# Side-chain edits in a minibinder against an Aurantimonas DUF1499 protein

The target was a DUF1499 domain-containing protein from Aurantimonas.

Target sequence: MWTERQSMAHLLEALWIRLGGPADQGPVDLATLTRRSVPNDSVAASPGATAARVDVALPVFALPPQALLARLDVALAEDGDVVRVDHGQTPNYRRYVARSAVLRFPDTIDVDAFGAPDGTLMRIYARSLLGRADLGANARRLSRWAELLANAAR

Starting binder sequence: SDSDDDDREARRRARRARRRIHRALREIFEEEGATPRLQRAVYRFIDEAIDEILEAALAANRGDRRRRARIARRNPSAAAFYTLIFR

This is the structural model for those sequences.
């Protein structure tokens, strides 16, 4: 038996899928990433990890790629608005759907991590399903994830 | 005036979006078997969000920066919802 709030959230999520398609927009190739022409996406990245415009700086991490990604998952597990949606078939890659707290608008977020001579680099790309602008919402979410990573990777 | 024309356009777009969203909701409610009480709650919630976005658009048309800013703070996903209403 669902509460009224849980039932409301479910129906709103169904609405967005009906209007905009699946909340999981599928993977992007983070190695060749290009930014959208409309301002509804955001990138967080370690130095030199991407040629795309970066909104949120990430450090070079000491943890190996798989350990770093596992720490991110643990940190995100407390966020009831974020669900992992990839099937684990690609090493060092994960994908998530995040939804806004009230209206449940979906964003898709791709993450990868890879080794470099001085440690592990990470790339995170967030993009909205619906709308032509996000009013900085994706960048703010990625700033929060960067803080989670900084704490979790200690 | 140009402000009055912009207001009429904003209202027209809001009505079109409301119809589009309500049609989708009717289909979802039928598929999910939602109770009449739940249907009314969802319609009310959505209609209130549309009204807030319309109010922000009308405030912008009249240059009322304080009112527009107050409304945007209450609905941080306004841009995504705006595109559903005003694209």
């Amino acid at each position: 038996m669902w509460t009224e709030r849980q039932s409301m959230a479910h129906l709103l999520e169904a609405l967005w899928i009906r209007l905009g398609g699946p909340a999981d927009q599928g993977p992007v190739d983070l190695a060749t990433l290009t930014r959208r022409s409309v301002p509804n996406d955001s990138v967080a990245a370690s130095p030199g990890a991407t040629a795309a415009r970066v909104d949120v700086a990430l450090p070079v991490f000491a943890l190996p790629p798989q350990a770093l990604l596992a720490r991110l998952d643990v940190a995100l597990a407390e966020d009831g608005d974020v669900v992992r949606v990839d099937h684990g078939q690609t090493p060092n890659y994960r994908r998530y759907v995040a939804r806004s707290a009230v209206l449940r608008f979906p964003d898709t977020i791709d993450v990868d991590a890879f080794g470099a001579p001085d440690g592990t680099l990470m790339r995170i790309y967030a993009r909205s399903l619906l709308g032509r602008a996000d009013l900085g919402a994706n960048a703010r979410r990625l700033s929060r994830w960067a803080e989670l990573l900084a704490n979790a990777a200690r | 005036s140009d402000s009055d024309d912009d207001d009429r356009e904003a209202r027209r777009r809001a009505r079109r979006a409301r119809r589009r969203i309500h049609r989708a909701l009717r289909e979802i409610f039928e598929e999910e078997g939602a109770t009449p009480r739940l249907q009314r709650a969802v319609y009310r919630f959505i209609d209130e969000a549309i009204d807030e976005i319309l109010e922000a658009a009308l405030a912008a048309n009249r240059g009322d920066r304080r009112r527009r800013a107050r409304i945007a703070r209450r609905n941080p996903s306004a841009a995504a919802f705006y595109t559903l209403i005003f694209r």

All structures and binding outcomes here were predicted computationally, and none was measured.

## Trial 1: p.Glu27Lys/p.Ile28Leu

In binder helix 1, Glu27 formed a salt bridge with target Arg18, while Ile28 lay against target Ala14, Leu15 and Arg18. In predicted binding, the parent, here the starting design, had a large advantage over this variant.

Leu28 kept the same partners, but Lys27 only grazed Arg18, and binder Ile21 lost target Leu15. Putting a positive charge beside an arginine was the likely problem, although the edits were not separated.

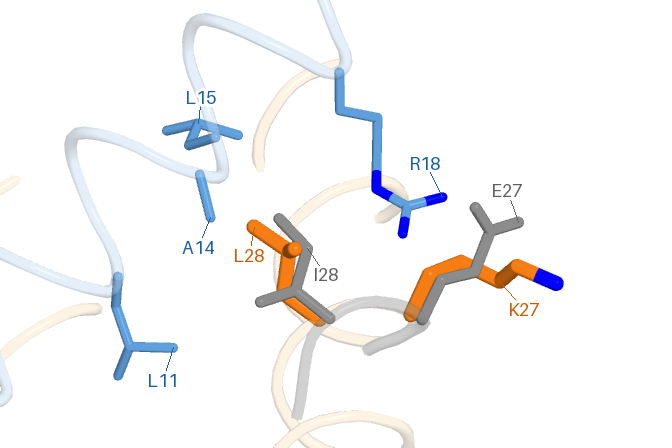
The p.Glu27Lys/p.Ile28Leu edits, with old side chains in gray, new ones in orange, and target Leu11, Ala14, Leu15 and Arg18 in blue. Dashes in these pictures mark polar contacts in a single prediction; only those that persist from model to model count as bonds in the text.

## Trial 2: p.Pro76Leu/p.Ala80Ile

In binder helix 4, Pro76 had no consistent target contact and Ala80 touched target Phe105. When the pair of edits was modeled, the complex was destabilized.

Leu76 found no steady partner, and Ile80 still met Phe105. Binder Arg37 lost its salt bridge to target Glu4, and binder Leu84 left target Trp16. The branched isoleucine may have shifted the fit, but removing the proline could also have mattered.

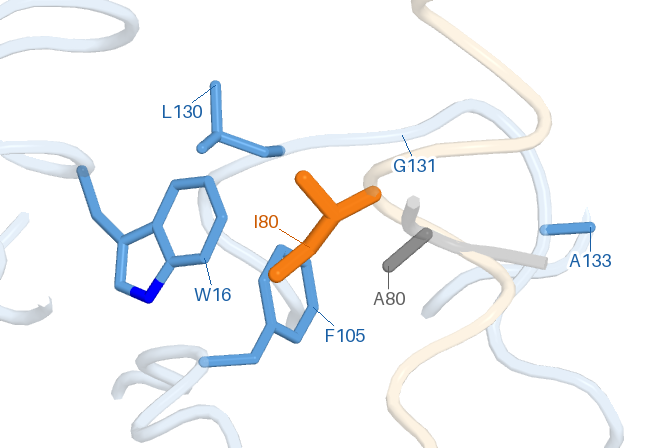
The p.Ala80Ile edit with target Trp16, Phe105, Leu130, Gly131 and Ala133.

## Trial 3: p.Ser77Glu

Ser77, also in binder helix 4, rested against target Leu103. The prediction for glutamate here was essentially flat binding, so the parent stayed.

Glu77 hydrogen-bonded to target Ser100 and to the backbone of Ala101, Val102 and Leu103. A carboxylate suits a loop offering backbone amides, but the cost of stripping away its water may have offset the new bonds.

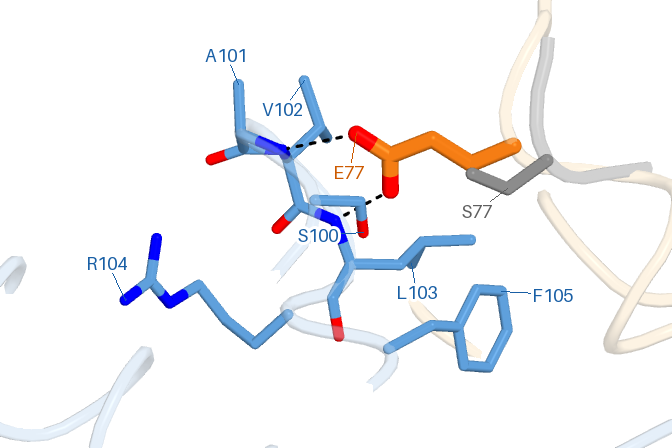
The p.Ser77Glu edit beside the target segment from Ser100 to Phe105.

## Trial 4: p.Phe81Trp/p.Leu84Trp

Phe81 and Leu84, a turn apart in binder helix 4, both contacted target Trp16 and Phe105. With tryptophan at both positions, binding was expected to fall.

Trp81 kept those partners and added target Leu103, whereas Trp84 exchanged them for target Leu19 and Leu130. Two indole rings were perhaps more than this aromatic patch could comfortably accommodate.

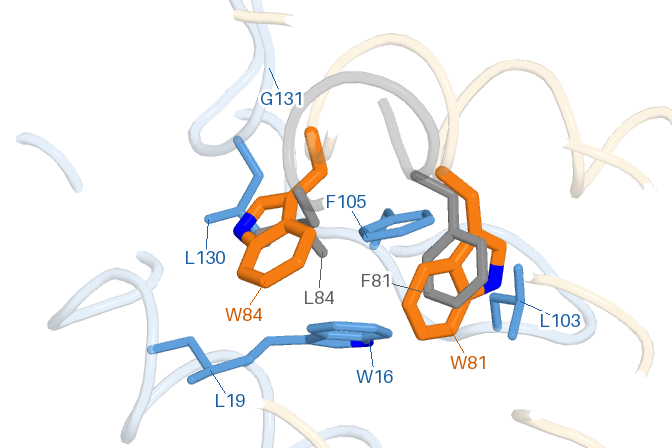
The p.Phe81Trp/p.Leu84Trp edits with target Trp16, Leu19, Leu103, Phe105 and Leu130.

## Trial 5: p.Phe81Trp

This time only binder Phe81, against target Trp16 and Phe105, was replaced. The variant was predicted to bind less tightly than the parent.

Trp81 touched target Trp16 and Leu103 but lost Phe105, and binder Leu84 came away from Trp16. The larger ring was thus unfavorable by itself, probably because it disturbed how neighboring side chains shared this surface.

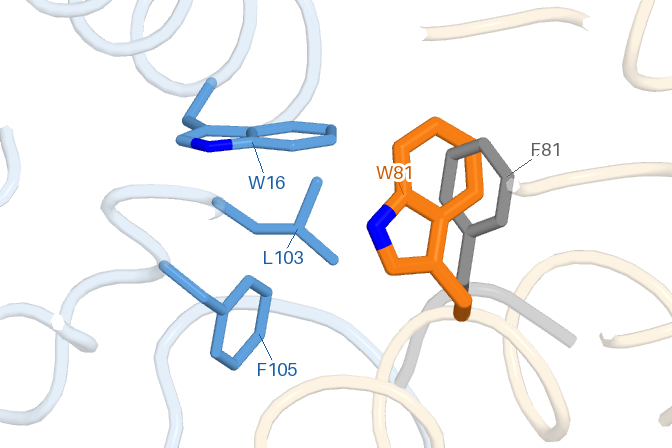
The p.Phe81Trp edit with target Trp16, Leu103 and Phe105.

## Trial 6: p.Glu32Thr

Glu32 in binder helix 1 hydrogen-bonded to target His10 and lay against both His10 and Leu11. Set against the threonine variant, the parent had the advantage in computed binding.

Thr32 retained only Leu11, and binder Ile28 lost target Arg18. Threonine was probably too short to reach the histidine, and its branching also makes it a poorer helix former.

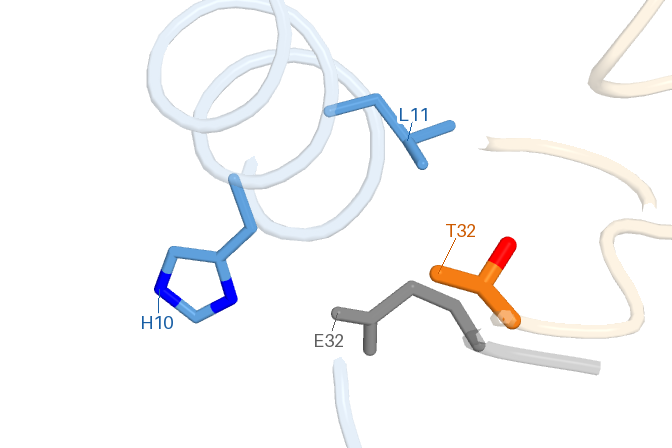
The p.Glu32Thr edit beside target His10 and Leu11.

## Trial 7: p.Ile21Trp/p.Ile46Met

Ile21 in binder helix 1 touched target Leu15, and Ile46 in binder helix 2 touched target Leu12. Modeling both edits left the complex severely destabilized.

The binder could not be placed reliably, so there were no new contacts to interpret. Tryptophan may have crowded the packing against the target helix, but the methionine could not be cleared of blame.

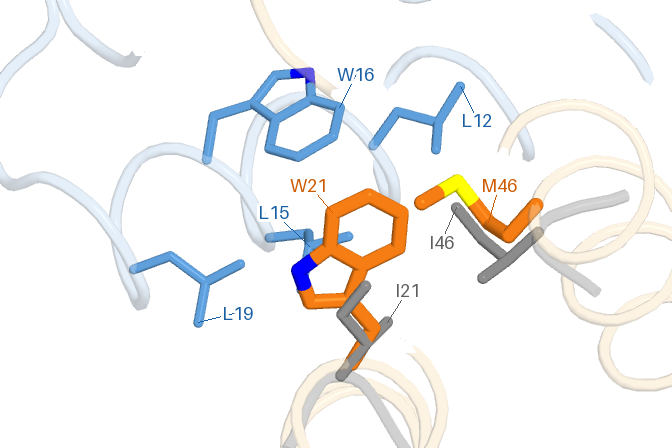
The p.Ile21Trp/p.Ile46Met edits with target Leu12, Leu15, Trp16 and Leu19.

## Trial 8: p.Leu25Phe/p.Ala80Gln

Leu25 in binder helix 1 sat against target Leu15, and binder Ala80 against target Phe105. For this pair, predicted binding was down.

Phe25 added target Leu11, Gln80 added a hydrogen bond to target Asp107, and binder Ser77 gained one to target Ser100. These gains did not explain the loss, which could not be assigned to either edit.

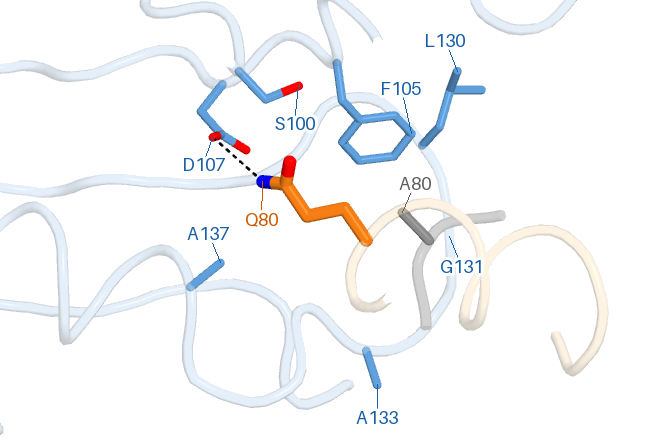
The p.Ala80Gln edit with target residues including Ser100, Phe105 and Asp107.

## Trial 9: p.Arg20Tyr/p.Glu32Thr

In binder helix 1, Arg20 leaned on target Leu19, while Glu32 engaged target His10 and Leu11. The model expected binding to fall with these edits.

Tyr20 kept Leu19, and Thr32 again lost His10. Binder Ala80 and Leu84 also parted from target Phe105 and Trp16, respectively. Since p.Glu32Thr was unfavorable alone, it could account for the result, with tyrosine providing no evident rescue.

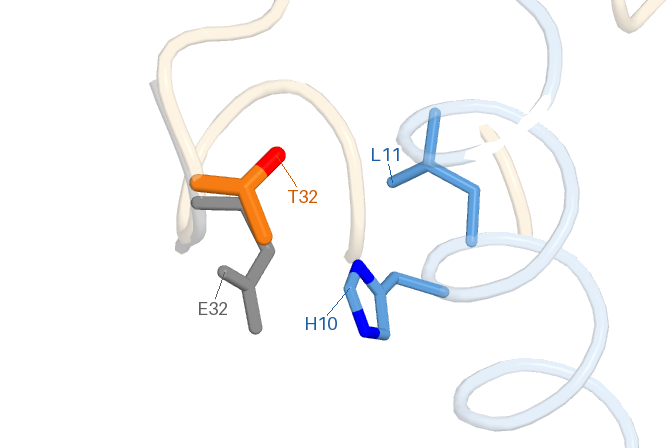
The p.Glu32Thr edit in this variant, with target His10 and Leu11.

## Trial 10: p.Leu84Ile

Binder Leu84, which contacted target Trp16 and Phe105, was exchanged for its isomer. The variant was predicted to bind about as tightly as the parent and was not kept.

Ile84 held Phe105 and traded Trp16 for target Leu130 and Gly131. One patch of nonpolar packing apparently substituted for another.

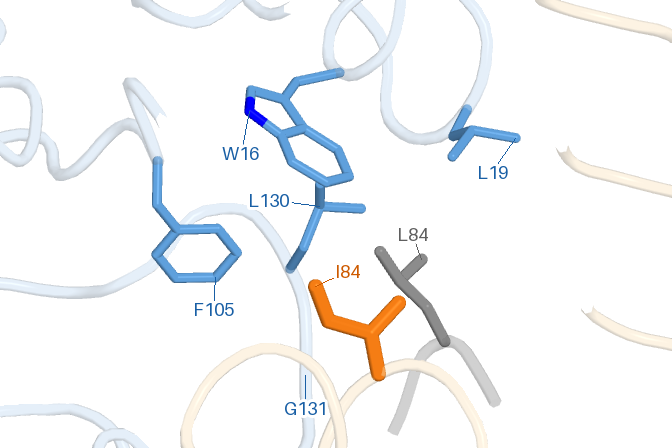
The p.Leu84Ile edit with target Trp16, Leu19, Phe105, Leu130 and Gly131.

## Trial 11: p.Ser77Glu/p.Ala80Arg

Binder Ser77 and Ala80 were small residues touching target Leu103 and Phe105, respectively. The advantage in predicted binding went to the variant, which became the parent.

Glu77 again hydrogen-bonded to target Ser100 and the adjoining loop backbone. Arg80 kept Phe105, formed a salt bridge with target Asp107, hydrogen-bonded to Ser128 and reached Asp134 and Ala137. It also came near the like charge of target Arg141, and binder Thr83 lost target Gly131.

Because p.Ser77Glu alone had tied, adding arginine appeared to make the difference, though it might have needed Glu77. Unlike isoleucine or glutamine, it could both lie along the aromatic ring and offer Asp107 an opposite charge.

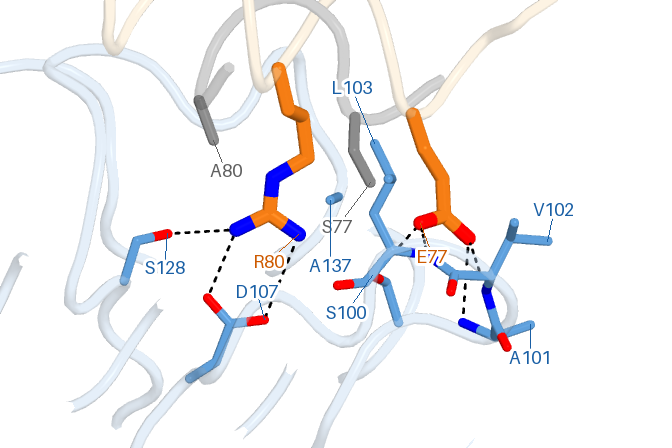
The p.Ser77Glu/p.Ala80Arg edits with target Ser100 to Leu103, Asp107, Ser128 and Ala137.

## Trial 12: p.Ala79Thr/p.Phe81Lys

In helix 4 of the new parent, Ala79 just brushed target Leu135, and Phe81 nestled against target Trp16, Leu103 and Phe105. With both replaced, the modeled complex was greatly destabilized.

Thr79 remained marginal, and binder Thr83 lost Leu135. Lys81 abandoned the hydrophobic patch and hydrogen-bonded to the backbone of target Leu130. A charge at this nonpolar site was the likelier cause, although it was not tested alone.

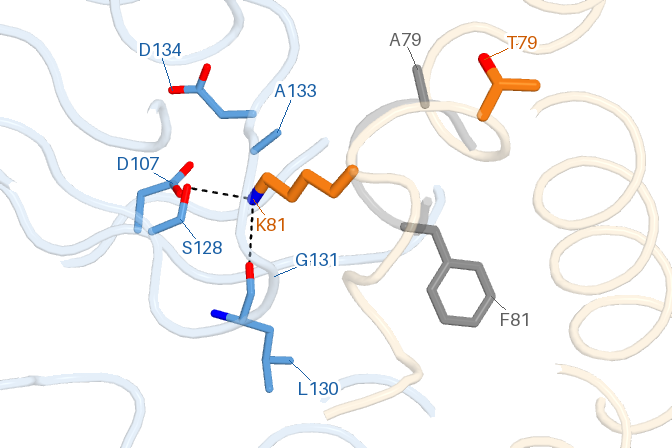
The p.Ala79Thr/p.Phe81Lys edits, with the old binder laid onto the new pose, near target Asp107, Ser128, Leu130 and Asp134.

## Trial 13: p.Ile21Val

Binder Ile21, against target Leu15, was shortened by one carbon. Computed binding came out flat, and the parent was retained.

Val21 still reached Leu15, although binder Phe81 lost target Leu103. A slightly smaller aliphatic side chain seemed sufficient here.

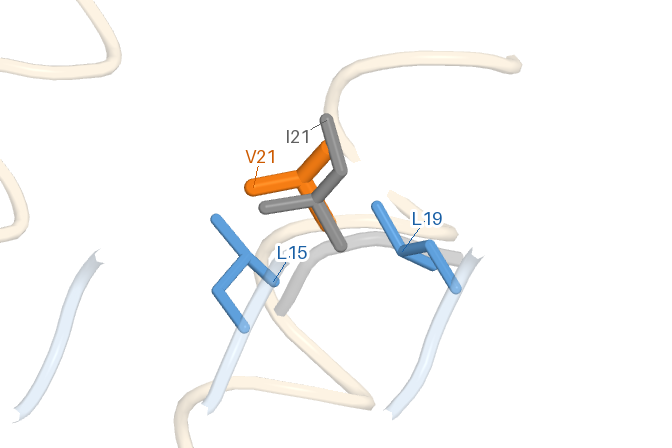
The p.Ile21Val edit beside target Leu15 and Leu19.

## Trial 14: p.Arg87Val

Arg87, the binder's last residue, lay against Arg132 in a target loop. With valine there, binding was expected to rise, and the edit was carried forward.

Val87 made a backbone hydrogen bond with Arg132, while binder Arg80 lost target Asp134. Removing the repulsion between two arginines plausibly mattered more than any special fit of valine.

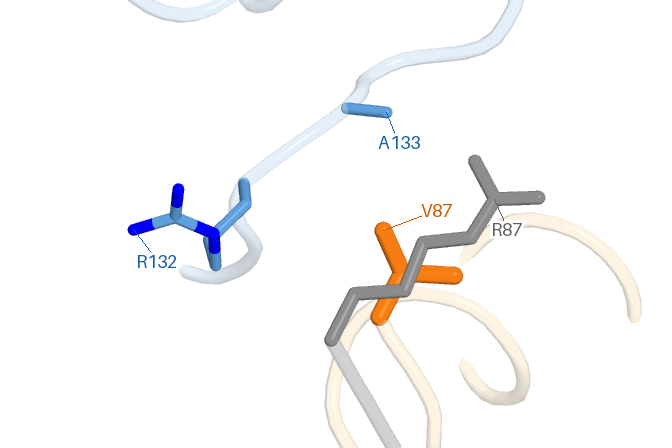
The p.Arg87Val edit beside target Arg132 and Ala133.

## Trial 15: p.Ala72Leu/p.Phe81Met

Ala72 in binder helix 3 had no lasting target contact, whereas binder Phe81 touched target Trp16, Leu103 and Phe105. The variant's predicted affinity was about that of the parent, which stayed in place.

Leu72 also lacked a steady partner, and Met81 kept only Phe105. Flexible, uncharged methionine seemed tolerable, perhaps because it avoided both the bulk of tryptophan and the charge of lysine.

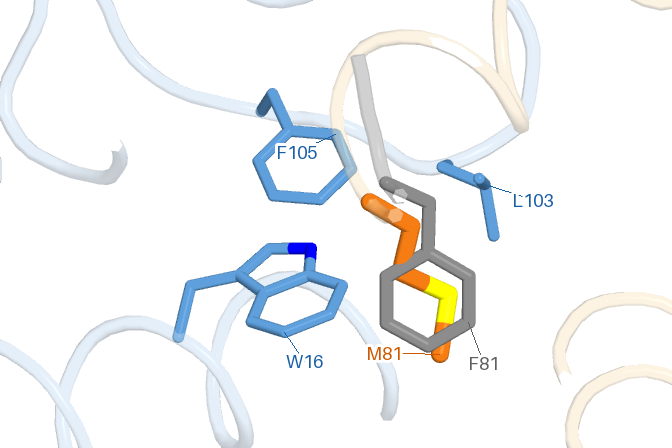
The p.Phe81Met edit with target Trp16, Leu103 and Phe105.

## Trial 16: p.Ile53Ala/p.Phe81Met

The same replacement of binder Phe81 on the hydrophobic patch was paired with trimming Ile53, a helix 2 residue without a regular target partner. Predicted binding favored the variant over the parent, and both edits were kept.

Ala53 stayed off the interface, and Met81 again touched only target Phe105. Along binder helix 2, Leu38, Val42 and Ile46 gained target Met8, Leu12 and Trp16, respectively, while Phe45 lost target Leu12 and Leu103. Binder Glu77 also packed less closely against target Ser100.

Given the preceding tie, Ala53 may have let helix 2 settle differently against the target, possibly with help from Met81. Neither edit was tried alone.

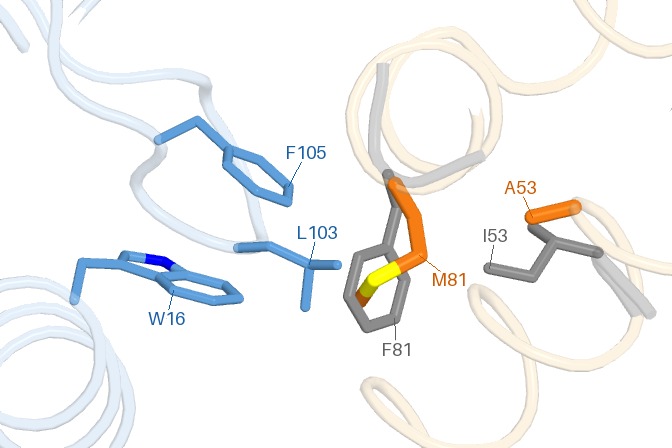
The p.Ile53Ala/p.Phe81Met edits with target Trp16, Leu103 and Phe105.

## Trial 17: p.Glu31Gln

Glu31 in binder helix 1 formed a salt bridge with target Arg18. With the neutral amide, the model expected binding to hold, and the edit was not adopted.

Gln31 hydrogen-bonded to the same arginine. That may have sufficed because binder Glu27 still supplied a negative charge nearby.

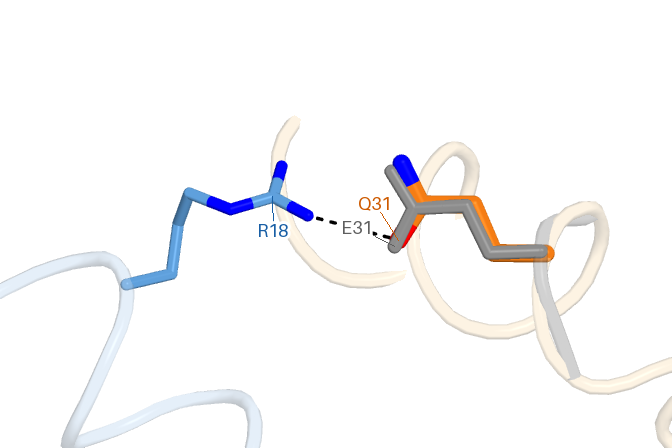
The p.Glu31Gln edit beside target Arg18.

## The design carrying p.Ile53Ala/p.Ser77Glu/p.Ala80Arg/p.Phe81Met/p.Arg87Val

The best design overall was the variant from trial 16. It was predicted to bind far better than the starting design, with a confidently modeled interface.

Final binder sequence: SDSDDDDREARRRARRARRRIHRALREIFEEEGATPRLQRAVYRFIDEAIDEALEAALAANRGDRRRRARIARRNPEAARMYTLIFV

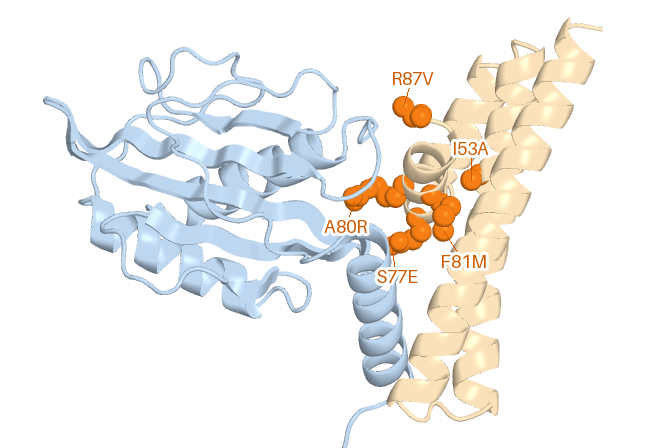
The whole final complex, with the target in pale blue, the binder in pale orange and side chains that differ from the start as orange spheres.

## What the predictions favored against this target

Along the target's helical face, the predictions favored a hydrophobic surface with polar edges. Binder Ile21, Leu25, Ile28, Phe29, Leu38, Val42, Phe45 and Ile46 together covered target Met8, Leu11, Leu12, Leu15 and Trp16. Around them, binder Glu27 and Glu31 paired with target Arg18, binder Glu32 with target His10, and binder Arg37 with target Glu4. Valine was tolerated at position 21 and glutamine at 31.

On binder helix 4, they favored Glu77 against the backbone of target Ala101 to Leu103, combined with Arg80 reaching target Asp107. Moderately sized nonpolar residues suited the patch around target Trp16 and Phe105: phenylalanine or methionine at binder position 81, and leucine or isoleucine at 84. Neutral valine was preferred at 87, beside target Arg132, and Ala53 was favored in company with Met81.

The predictions argued most directly against tryptophan at binder position 81, threonine at 32 and arginine at 87. Lysine at 27 or 81 and added bulk at 21 accompanied the largest losses, though each came with a second edit. Extra contacts alone were a poor guide, since several variants gained them with no rise in predicted binding.